Biochemist: The target is a nitroreductase family deazaflavin-dependent oxidoreductase from unclassified Halobacteriales.

Target sequence: MTGTDERPVSAVEPPLPETAYRFVNPLFEALLRSPLHFLVSDRLLLIAFTGRRSGREFTTPVAYDRKDETLAITSTTDSDWWRNLRGGQPVTVHLQGKRQRAIAELTEDTEAIAQYLRRYIERNGTENTGVVGVRIEDGHTPTLDELRQAAEDIVVVRVYLDGSWRGS

Starting minibinder: QPYTYTADQLISAFNQFGPGEDDDDNEPYRRRRRRRREAIARAPLTPDELQAIIDFLRQFLELILENQ

Co-folded model of the target and the binder:
């Protein structure tokens, strides 16, 4: 066994170089804000949040999983954007053309992430696991231990749409 | 040569690099990694990178519109 890293269950690797996102993200942000959002808004939403250091607002398109009034957005541990959501943060989402305020919470615990992945797969099967940032080899049934291993490279942002945000 | 992406790659791509700030990392390797990423983000696109973007956009839209 020499140098292979093709495990049957793993976090999806970035398909584009980081430089490309300077062009791709604004394009899809504009699309998601436009009357043509329906072309992609079944799969993508915009999340807007405040930068921890600067206080600036940042907005990014992301793929999401929705169950009831909770969104789950999966990212990799080496990405920067979700780091602004530590400690729970108010966010704005543009979901299916509707702008709404919500609270985002970050989950970094590997076991909690693995259990989330297991529940996602139980609900949706193994055919669309890119939504949660996981690649599963065709025809393979993932074990919980394999999901734990993939979860080491993954973080989950949960967004609560049910008005859990508290004002003054 | 055109790039080919899996459906998982096309959907997950948006979640991997977003705007943000990470100013609490004083670990040497994380600071070096962040500085390298910032330099890459400012670099001009190469022809290969442009091809990757074009192929990504086409394949993403094909995936989304297949069921339209």
């Amino acid at each position: 066994m020499t140098g292979t890293d093709e495990r049957p269950v793993s976090a999806v690797e970035p398909p584009l170089p980081e430089t490309a996102y300077r062009f791709v993200n604004p394009l899809f942000e504009a699309l998601l804000r436009s009357p043509l959002h329906f072309l992609v808004s079944d799969r993508l939403l915009l999340i807007a949040f405040t930068g921890r250091r600067s206080g600036r607002e940042f907005t990014t398109p992301v793929a999401y999983d929705r169950k009831d009034e909770t969104l789950a957005i999966t990212s990799t541990t080496d990405s920067d954007w979700w780091r602004n959501l530590r400690g729970g943060q108010p966010v704005t989402v543009h979901l299916q053309g509707k702008r709404q305020r919500a609270i985002a919470e970050l989950t970094e615990d590997t076991e909690a992430i693995a259990q989330y992945l297991r529940r996602y797969i139980e609900r949706n099967g193994t055919e669309n696991t890119g939504v949660v940032g996981v690649r599963i080899e065709d025809g393979h049934t993932p074990t919980l231990d394999e999901l734990r291993q993939a979860a080491e490279d993954i973080v989950v942002v949960r967004v609560y749409l049910d008005g859990s945000w508290r004002g003054s | 040569q055109p790039y080919t992406y899996t459906a998982d790659q096309l959907i997950s791509a948006f979640n991997q690099f977003g705007p943000g700030e990470d100013d609490d990392d004083n670990e040497p390797y994380r600071r070096r990694r962040r500085r390298r990423r910032e330099a890459i983000a400012r670099a001009p696109l190469t022809p290969d990178e442009l091809q990757a973007i074009i192929d990504f956009l086409r394949q993403f839209l094909e995936l989304i519109l297949e069921n339209q």

Structural biologist: Every structure and binding outcome here is computed, not measured.

Biochemist: Would changing binder Ala7 to Lys help or hurt the interaction?

Structural biologist: Neither, really, in the prediction. Ala7, in the first helix, has no steady contact. Lysine reaches far enough to hydrogen-bond to target Asn128, but that apparently adds little. The starting design remains the incumbent.

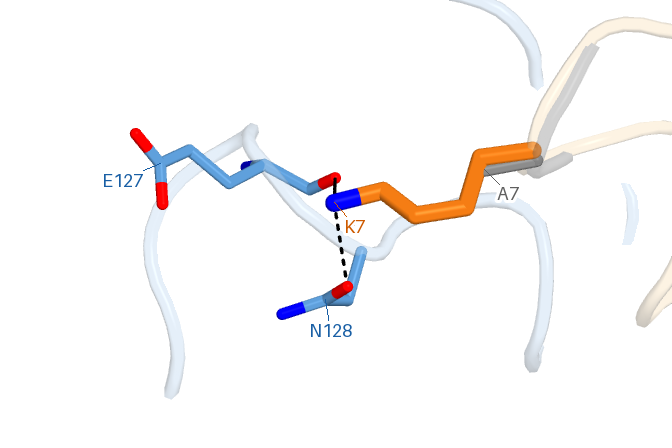
Ala7 to Lys near target Glu127 and Asn128, with the old side chain gray, the new one orange and target residues blue. Throughout, dashed lines are the polar contacts of just the one model drawn; the text follows the consensus of the predictions, so the two can differ.

Biochemist: Would Arg42 to Asp with Ala43 to Asp strengthen the binder's grip?

Structural biologist: No, predicted binding stays roughly where it was, so neither is kept. At the second helix's end, Arg42 grazes target Arg22, and Ala43 hydrogen-bonds to it through the backbone. Neither aspartate engages that arginine, despite the complementary charge.

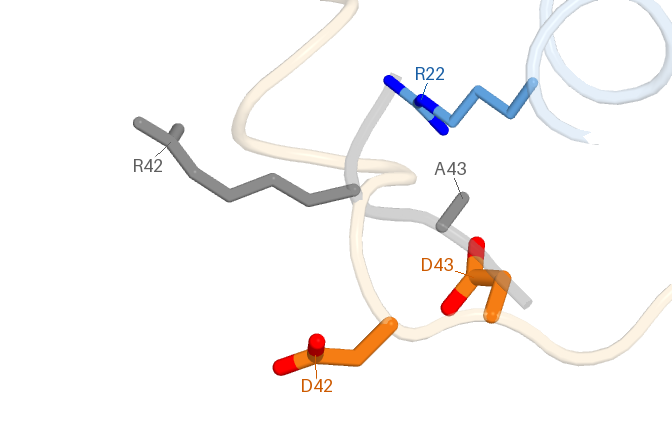
Arg42 to Asp and Ala43 to Asp beside target Arg22.

Biochemist: Is the candidate with Ser12 to Arg and Gly18 to Pro worth pursuing?

Structural biologist: Yes, it is predicted to bind better and becomes the incumbent. Ser12 touches only target Val12. Arginine also lies against Gly130 and Gly133 and hydrogen-bonds to Thr74 and the Val131 backbone. In the binder's long loop, proline rests on target Thr60 and Trp81, which glycine only skims, and may stiffen the chain. Either substitution could be responsible.

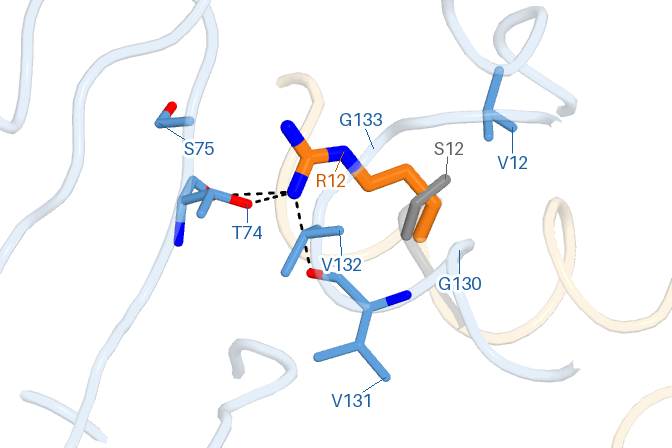
Ser12 to Arg among target Val12, Thr74, Gly130, Val131 and Gly133.

Biochemist: How do Asp8 to Trp, Gln9 to Asp, Phe14 to Leu and Asp25 to Tyr affect recognition?

Structural biologist: Predicted recognition suffers badly, and the incumbent stays. Trp8 adds contacts around target Asn128, but Asp9 loses glutamine's hydrogen bond to the target Glu13 backbone. Leu14 keeps target Phe28 and Leu44 while losing Pro61 and Val62, and Tyr25 gives up a salt bridge to target Arg53. Those losses plausibly outweigh the gain.

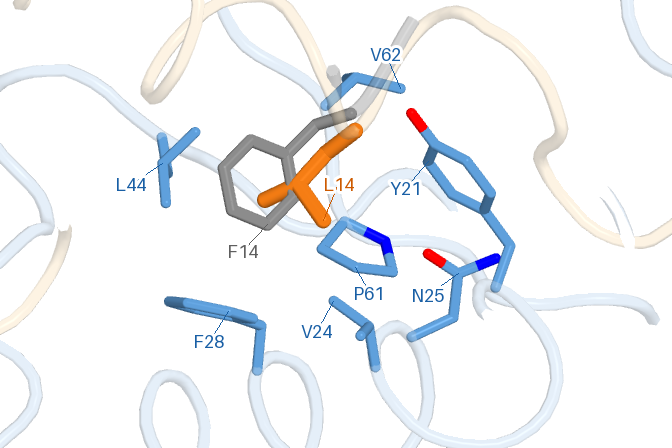
Phe14 to Leu near target Phe28, Leu44, Pro61 and Val62.

Biochemist: What is the expected outcome of Phe14 to Leu, Gln16 to Lys, Pro44 to Ser and Phe56 to Tyr?

Structural biologist: Probably diminished binding, so we keep the incumbent. Lys16 gains a salt bridge to target Asp78, Tyr56 in the third helix adds target Pro15 and Phe28, and Ser44 makes no steady contact. Leu14 again misses target Val62, hinting that this hydrophobic patch prefers the larger ring, though that change isn't isolated.

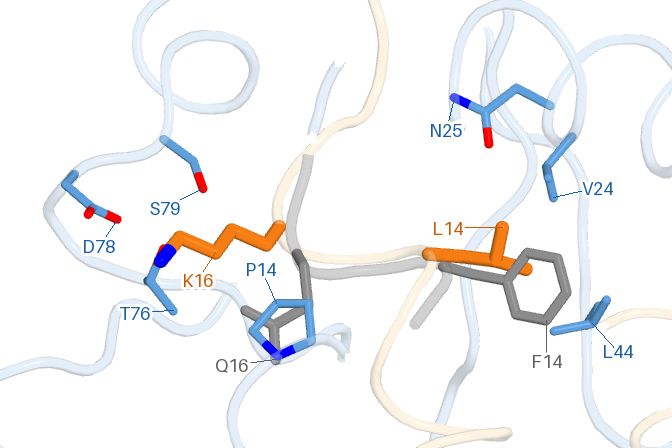
Phe14 to Leu and Gln16 to Lys near target Pro14, Leu44 and Asp78.

Biochemist: Would Arg12 to Leu with Phe56 to Gln help or hurt?

Structural biologist: Hurt, severely: the prediction finds no reliable bound arrangement, and both are dropped. Leucine cannot supply arginine's side-chain hydrogen bonds, and glutamine puts a polar group where phenylalanine meets target Leu16. Either might explain it.

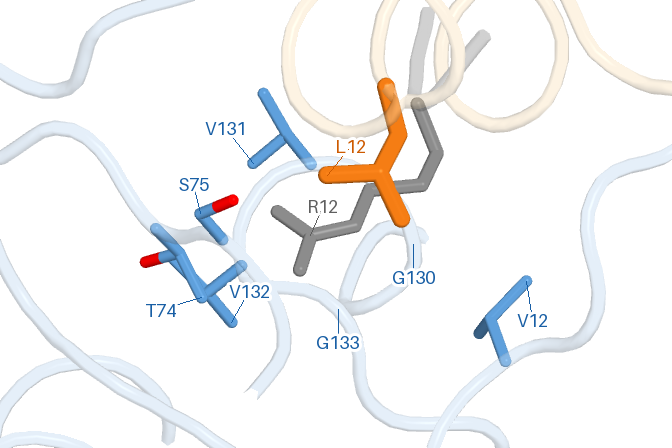
Arg12 to Leu, with target Thr74, Gly130 and Val131.

Biochemist: Would Arg42 to Asp with Phe56 to Ile tighten the grip?

Structural biologist: No, the modelled grip is far weaker, and the incumbent stands. Ile56 retains target Leu16 and adds Ala20 and Tyr21, while binder Asp8 and Gln9 lose hydrogen bonds. Asp42 again has no steady contact and was tolerated earlier, so suspicion falls on the branched isoleucine, which may seat the helices differently.

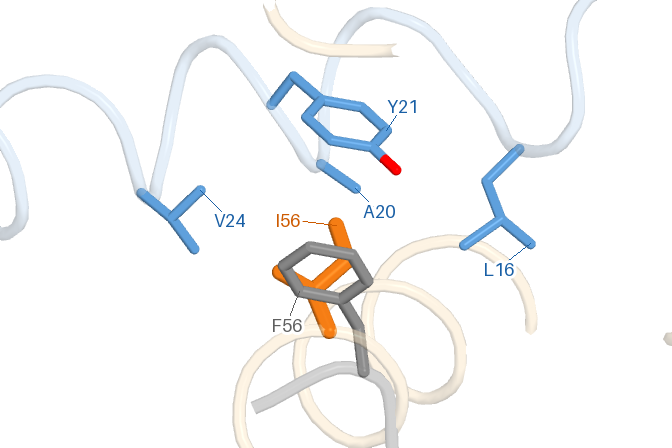
Phe56 to Ile beside target Leu16, Ala20 and Tyr21.

Biochemist: Is Pro44 to Val with Phe56 to Trp worth pursuing?

Structural biologist: No, predicted binding is worse. Val44 loses proline's faint touch on target Arg22. Trp56 spreads beyond target Leu16 to Pro15, Val24 and Phe28, but binder Glu21 and Asp22 lose salt bridges to target Arg53. More local contact needn't mean a better interface, and the incumbent stays.

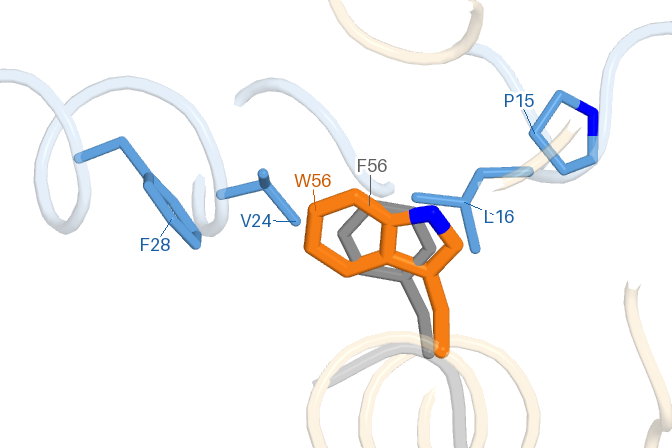
Phe56 to Trp against target Pro15, Leu16, Val24 and Phe28.

Biochemist: What do Arg12 to His, Arg34 to Tyr, Ala52 to Asn and Ile64 to Tyr do for recognition?

Structural biologist: It suffers in the prediction, so none is kept. The shorter His12 still hydrogen-bonds to target Thr74 but loses the bond to Val131. Tyr34 removes a like-charge approach to target Arg53, while Asn52 and Tyr64 pick up target Pro17 and Arg43. Binder Asp8 and Gln9 again lose hydrogen bonds, which may offset those gains.

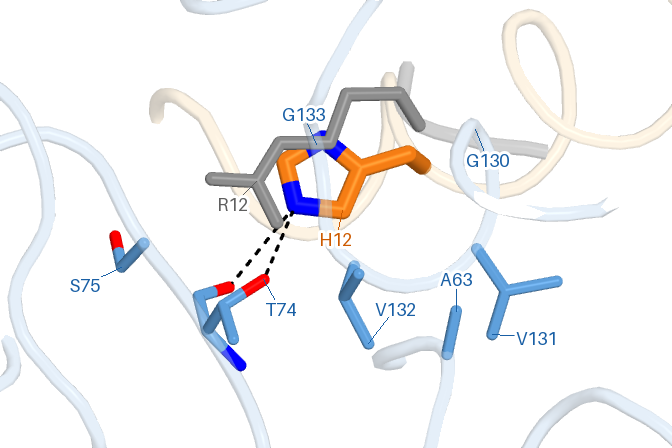
Arg12 to His near target Thr74, Val131 and Gly133.

Biochemist: What should we expect from Phe17 to Trp, Arg34 to Ile, Ile40 to Phe and Phe60 to Gly?

Structural biologist: Probably much weaker binding, leaving the incumbent in place. Trp17 keeps the same partners, target Glu18 and Tyr21, and Ile34 hardly touches anything. Phe40 loses target Glu18 and Thr19. Gly60 abandons target Phe28 and Leu44, likely uncovering a hydrophobic patch and destabilizing the third helix.

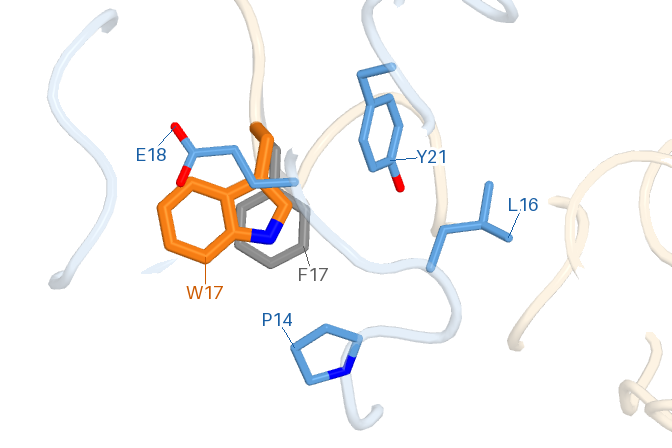
Phe17 to Trp beside target Glu18 and Tyr21.

Biochemist: Would Glu21 to Asp, Leu45 to Tyr, Phe60 to Ala and Ile64 to Val help or hurt?

Structural biologist: They hurt predicted binding greatly and are discarded. The shorter Asp21 keeps hydrogen bonds to the target's Arg52–Ser54 loop but loses the Arg53 salt bridge. Tyr45 loses target Thr19, and Ala60 loses target Leu44. Val64 gains hydrophobic neighbors, apparently without compensating.

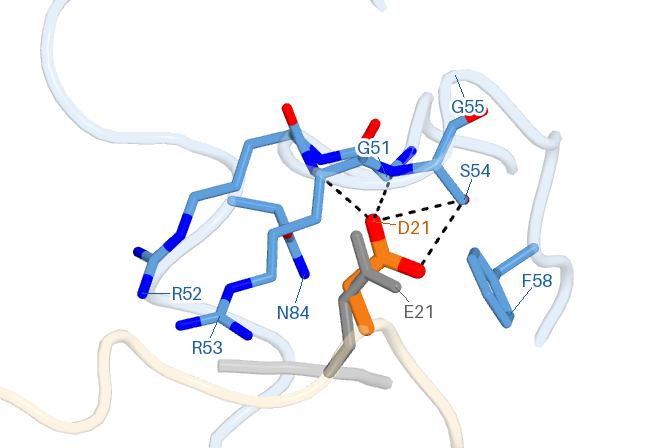
Glu21 to Asp at target Arg52, Arg53 and Ser54.

Biochemist: Would Phe17 to Tyr, Pro19 to Asp, Asp23 to Val and Ala52 to Met strengthen the grip?

Structural biologist: Yes, predicted binding strengthens, making this the incumbent. Tyr17 keeps the ring's contacts and adds a backbone hydrogen bond to target Asn25. Asp19, which unlike proline has a backbone NH, hydrogen-bonds through its backbone to target Thr60. Val23 gives up a salt bridge to target Arg86 but lies against Arg83 and Asn84. Met52 settles on target Leu16 and Pro17, which alanine scarcely reaches. No single substitution can take the credit.

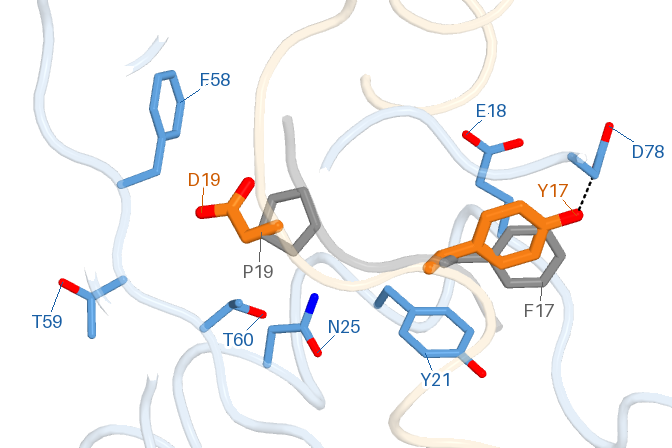
Phe17 to Tyr and Pro19 to Asp near target Tyr21, Asn25 and Thr60.

Biochemist: Is Arg30 to Asp with Glu49 to Ser worth pursuing?

Structural biologist: Not for binding, which is predicted to be about unchanged, so the incumbent stays. Asp30 ends both contact and likely repulsion with target Arg83. Ser49 loses glutamate's hydrogen bond to target Thr19 and most contact with Pro17. The effects may cancel, or both may be small.

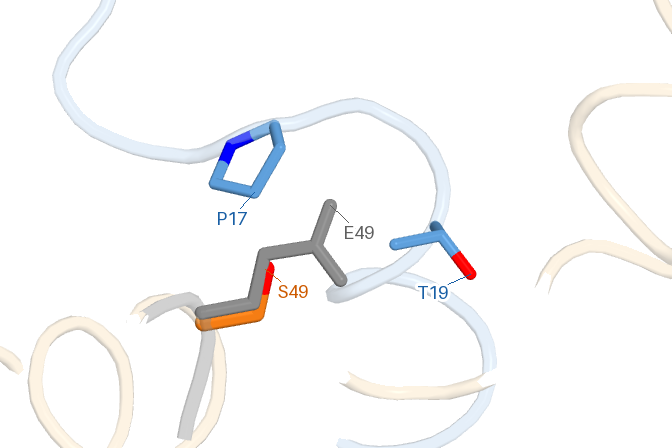
Glu49 to Ser near target Pro17 and Thr19.

Biochemist: How does recognition respond to Ile11 to Leu, Tyr17 to Lys, Gly20 to Ser and Leu57 to Tyr?

Structural biologist: It falls sharply in the prediction, and none carries forward. Leu11 loses target Arg43, while Lys17 leaves target Glu18 and Tyr21 for Thr59, Thr60 and Trp81. Ser20 gains target Phe49 and Phe58, and Tyr57 adds target Val24. Binder Pro18 loses target Thr60, so a rearranged loop is one possible cause.

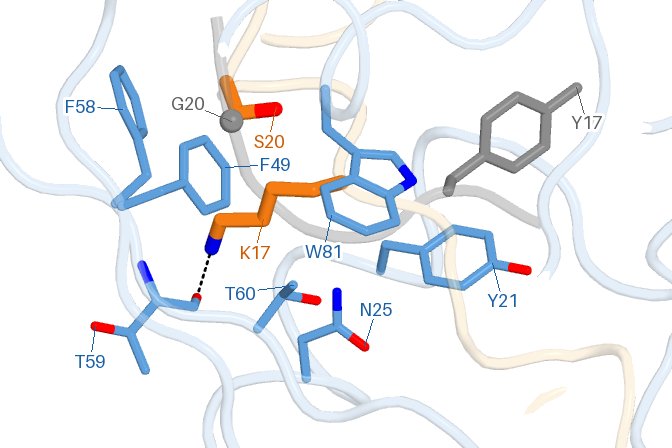
Tyr17 to Lys and Gly20 to Ser near target Tyr21, Phe58, Thr60 and Trp81.

Biochemist: What is the expected outcome of Gln16 to Phe?

Structural biologist: Probably unchanged binding, so glutamine stays. It touches target Pro14, whereas the ring covers Val12 through Pro15 and Thr76. The contacts don't explain why that brings no benefit.

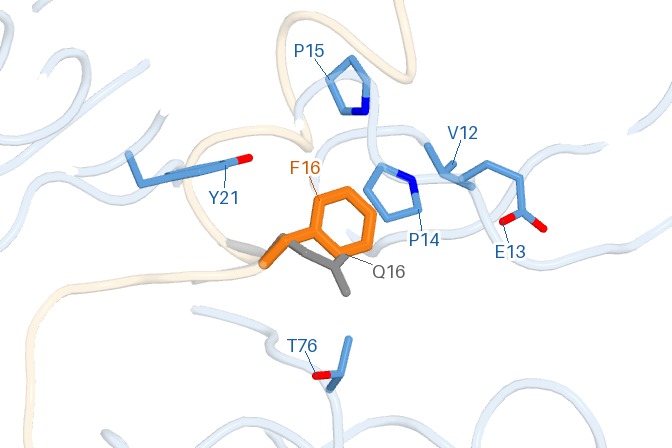
Gln16 to Phe against target Val12, Pro14, Pro15 and Thr76.

Biochemist: Would Asp22 to Val help or hurt?

Structural biologist: Help, according to the prediction, and it becomes the incumbent. This loop aspartate sits against target Asp80, negative beside negative. Valine preserves that contact and the backbone hydrogen bond to target Arg53, while binder Arg33 gains a salt bridge to target Glu18. The substitution stands alone and earns the credit, most likely by relieving repulsion.

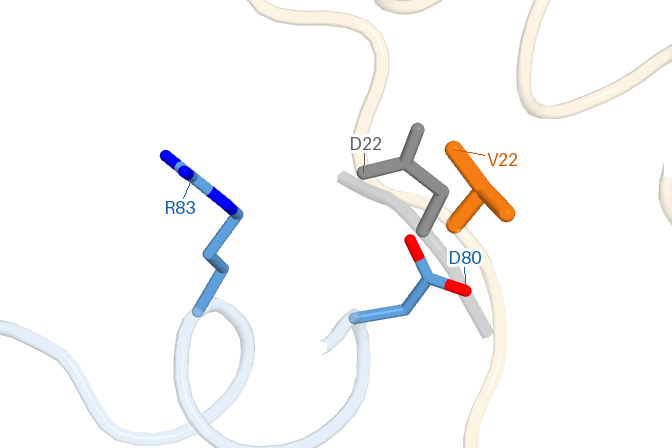
Asp22 to Val beside target Asp80 and Arg83.

Biochemist: Would Ala13 to Leu with Pro18 to Leu improve the grip?

Structural biologist: No, the predicted grip is far weaker, with no dependable placement, and both are rejected. Ala13 nestles by target Pro15 and Tyr21, where leucine may not fit. Replacing Pro18 could loosen the loop over target Thr60, Val62 and Trp81.

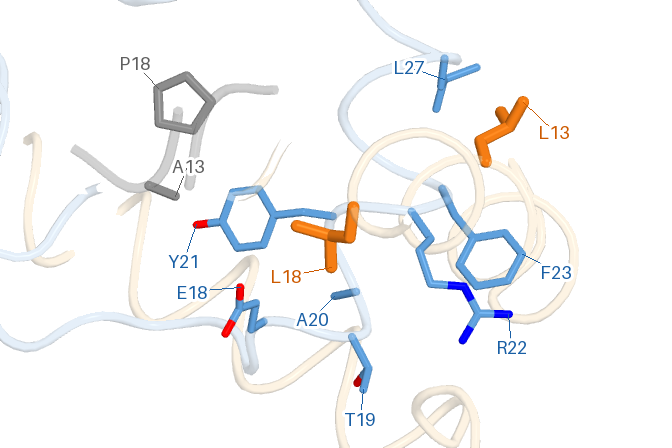
Ala13 to Leu and Pro18 to Leu laid onto the earlier design's pose, with target Glu18, Tyr21 and Arg22.

Biochemist: Is the candidate with Tyr5 to Phe, Phe14 to Tyr, Val23 to Asp and Ala41 to Ile worth pursuing?

Structural biologist: No, its computed binding is far worse, and the incumbent holds. Phe5 adds target Leu16, and Ile41 gains a backbone hydrogen bond to target Arg22. But Asp23 loses valine's contacts, and Tyr14 no longer sits against target Phe28, Leu44 and Val62. Its hydroxyl may be unwelcome in that hydrophobic patch.

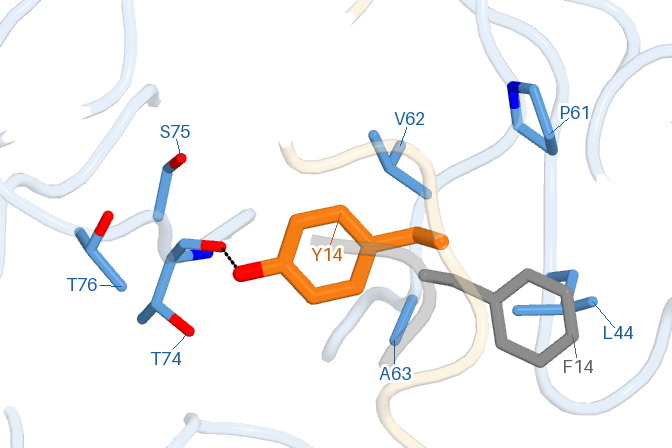
Phe14 to Tyr near target Leu44, Pro61 and Val62.

Biochemist: How do Asp19 to Glu, Glu21 to Arg, Ile40 to Leu and Ile64 to Phe affect recognition?

Structural biologist: Predicted recognition suffers greatly, so none is adopted. Glu19 keeps the bond to target Thr60, Leu40 loses target Glu18, and Phe64 adds target Phe38. Arg21 loses glutamate's whole network with the target's Gly51–Ser54 loop. Reversing the charge beside target Arg53 is the likeliest cause, though it isn't isolated.

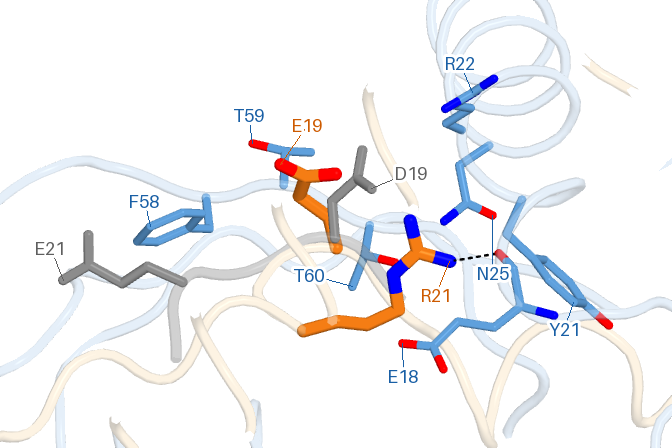
Asp19 to Glu and Glu21 to Arg, with the old binder laid onto the new pose, near target Phe58, Thr59 and Thr60.

Biochemist: Which design is best overall?

Structural biologist: The incumbent carrying Arg12, Tyr17, Pro18, Asp19, Val22, Val23 and Met52. It is predicted to bind far better than the start, with a confidently modelled interface.

Final sequence: QPYTYTADQLIRAFNQYPDGEVVDDNEPYRRRRRRRREAIARAPLTPDELQMIIDFLRQFLELILENQ

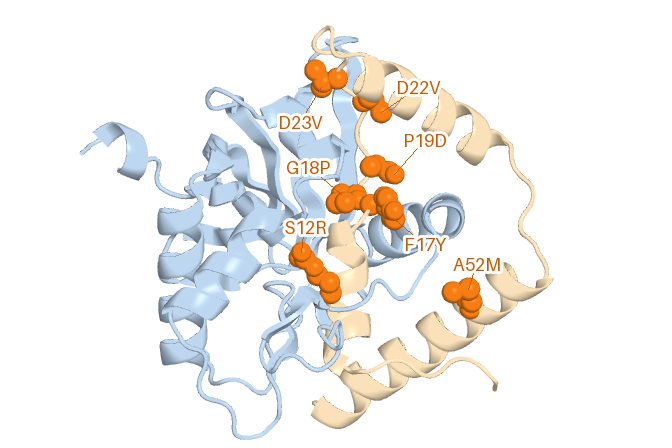
The final complex, target pale blue and binder pale orange, with side chains that differ from the start as orange spheres.

Biochemist: What does this target want from a binder?

Structural biologist: In the first helix, the predictions favor a long hydrogen-bond donor, Arg12, reaching target Thr74, a small Ala13, and Phe14 on the hydrophobic patch around target Phe28 and Leu44. Binder Asn15 hydrogen-bonds to the target backbone at Ala63 and Thr74, though no candidate varies it.

In the loop, they favor an aromatic ring at 17 against target Tyr21, proline at 18, a backbone bond from 19 to target Thr60, and Glu21 gripping the target's Arg53 loop. Uncharged valines suit 22 and 23. In the third helix, they favor hydrophobic Met52 and Phe56 on target Leu16, with Leu57 and Phe60 on target Phe28.

They disfavor negative charge at 22 beside target Asp80, which is the best-isolated lesson. On weaker evidence from combined substitutions, they also disfavor replacing the phenylalanines at 14, 56 and 60, or shortening or reversing the charged side chain at 21. Extra contacts alone, as at 7 and 16, bring no predicted gain.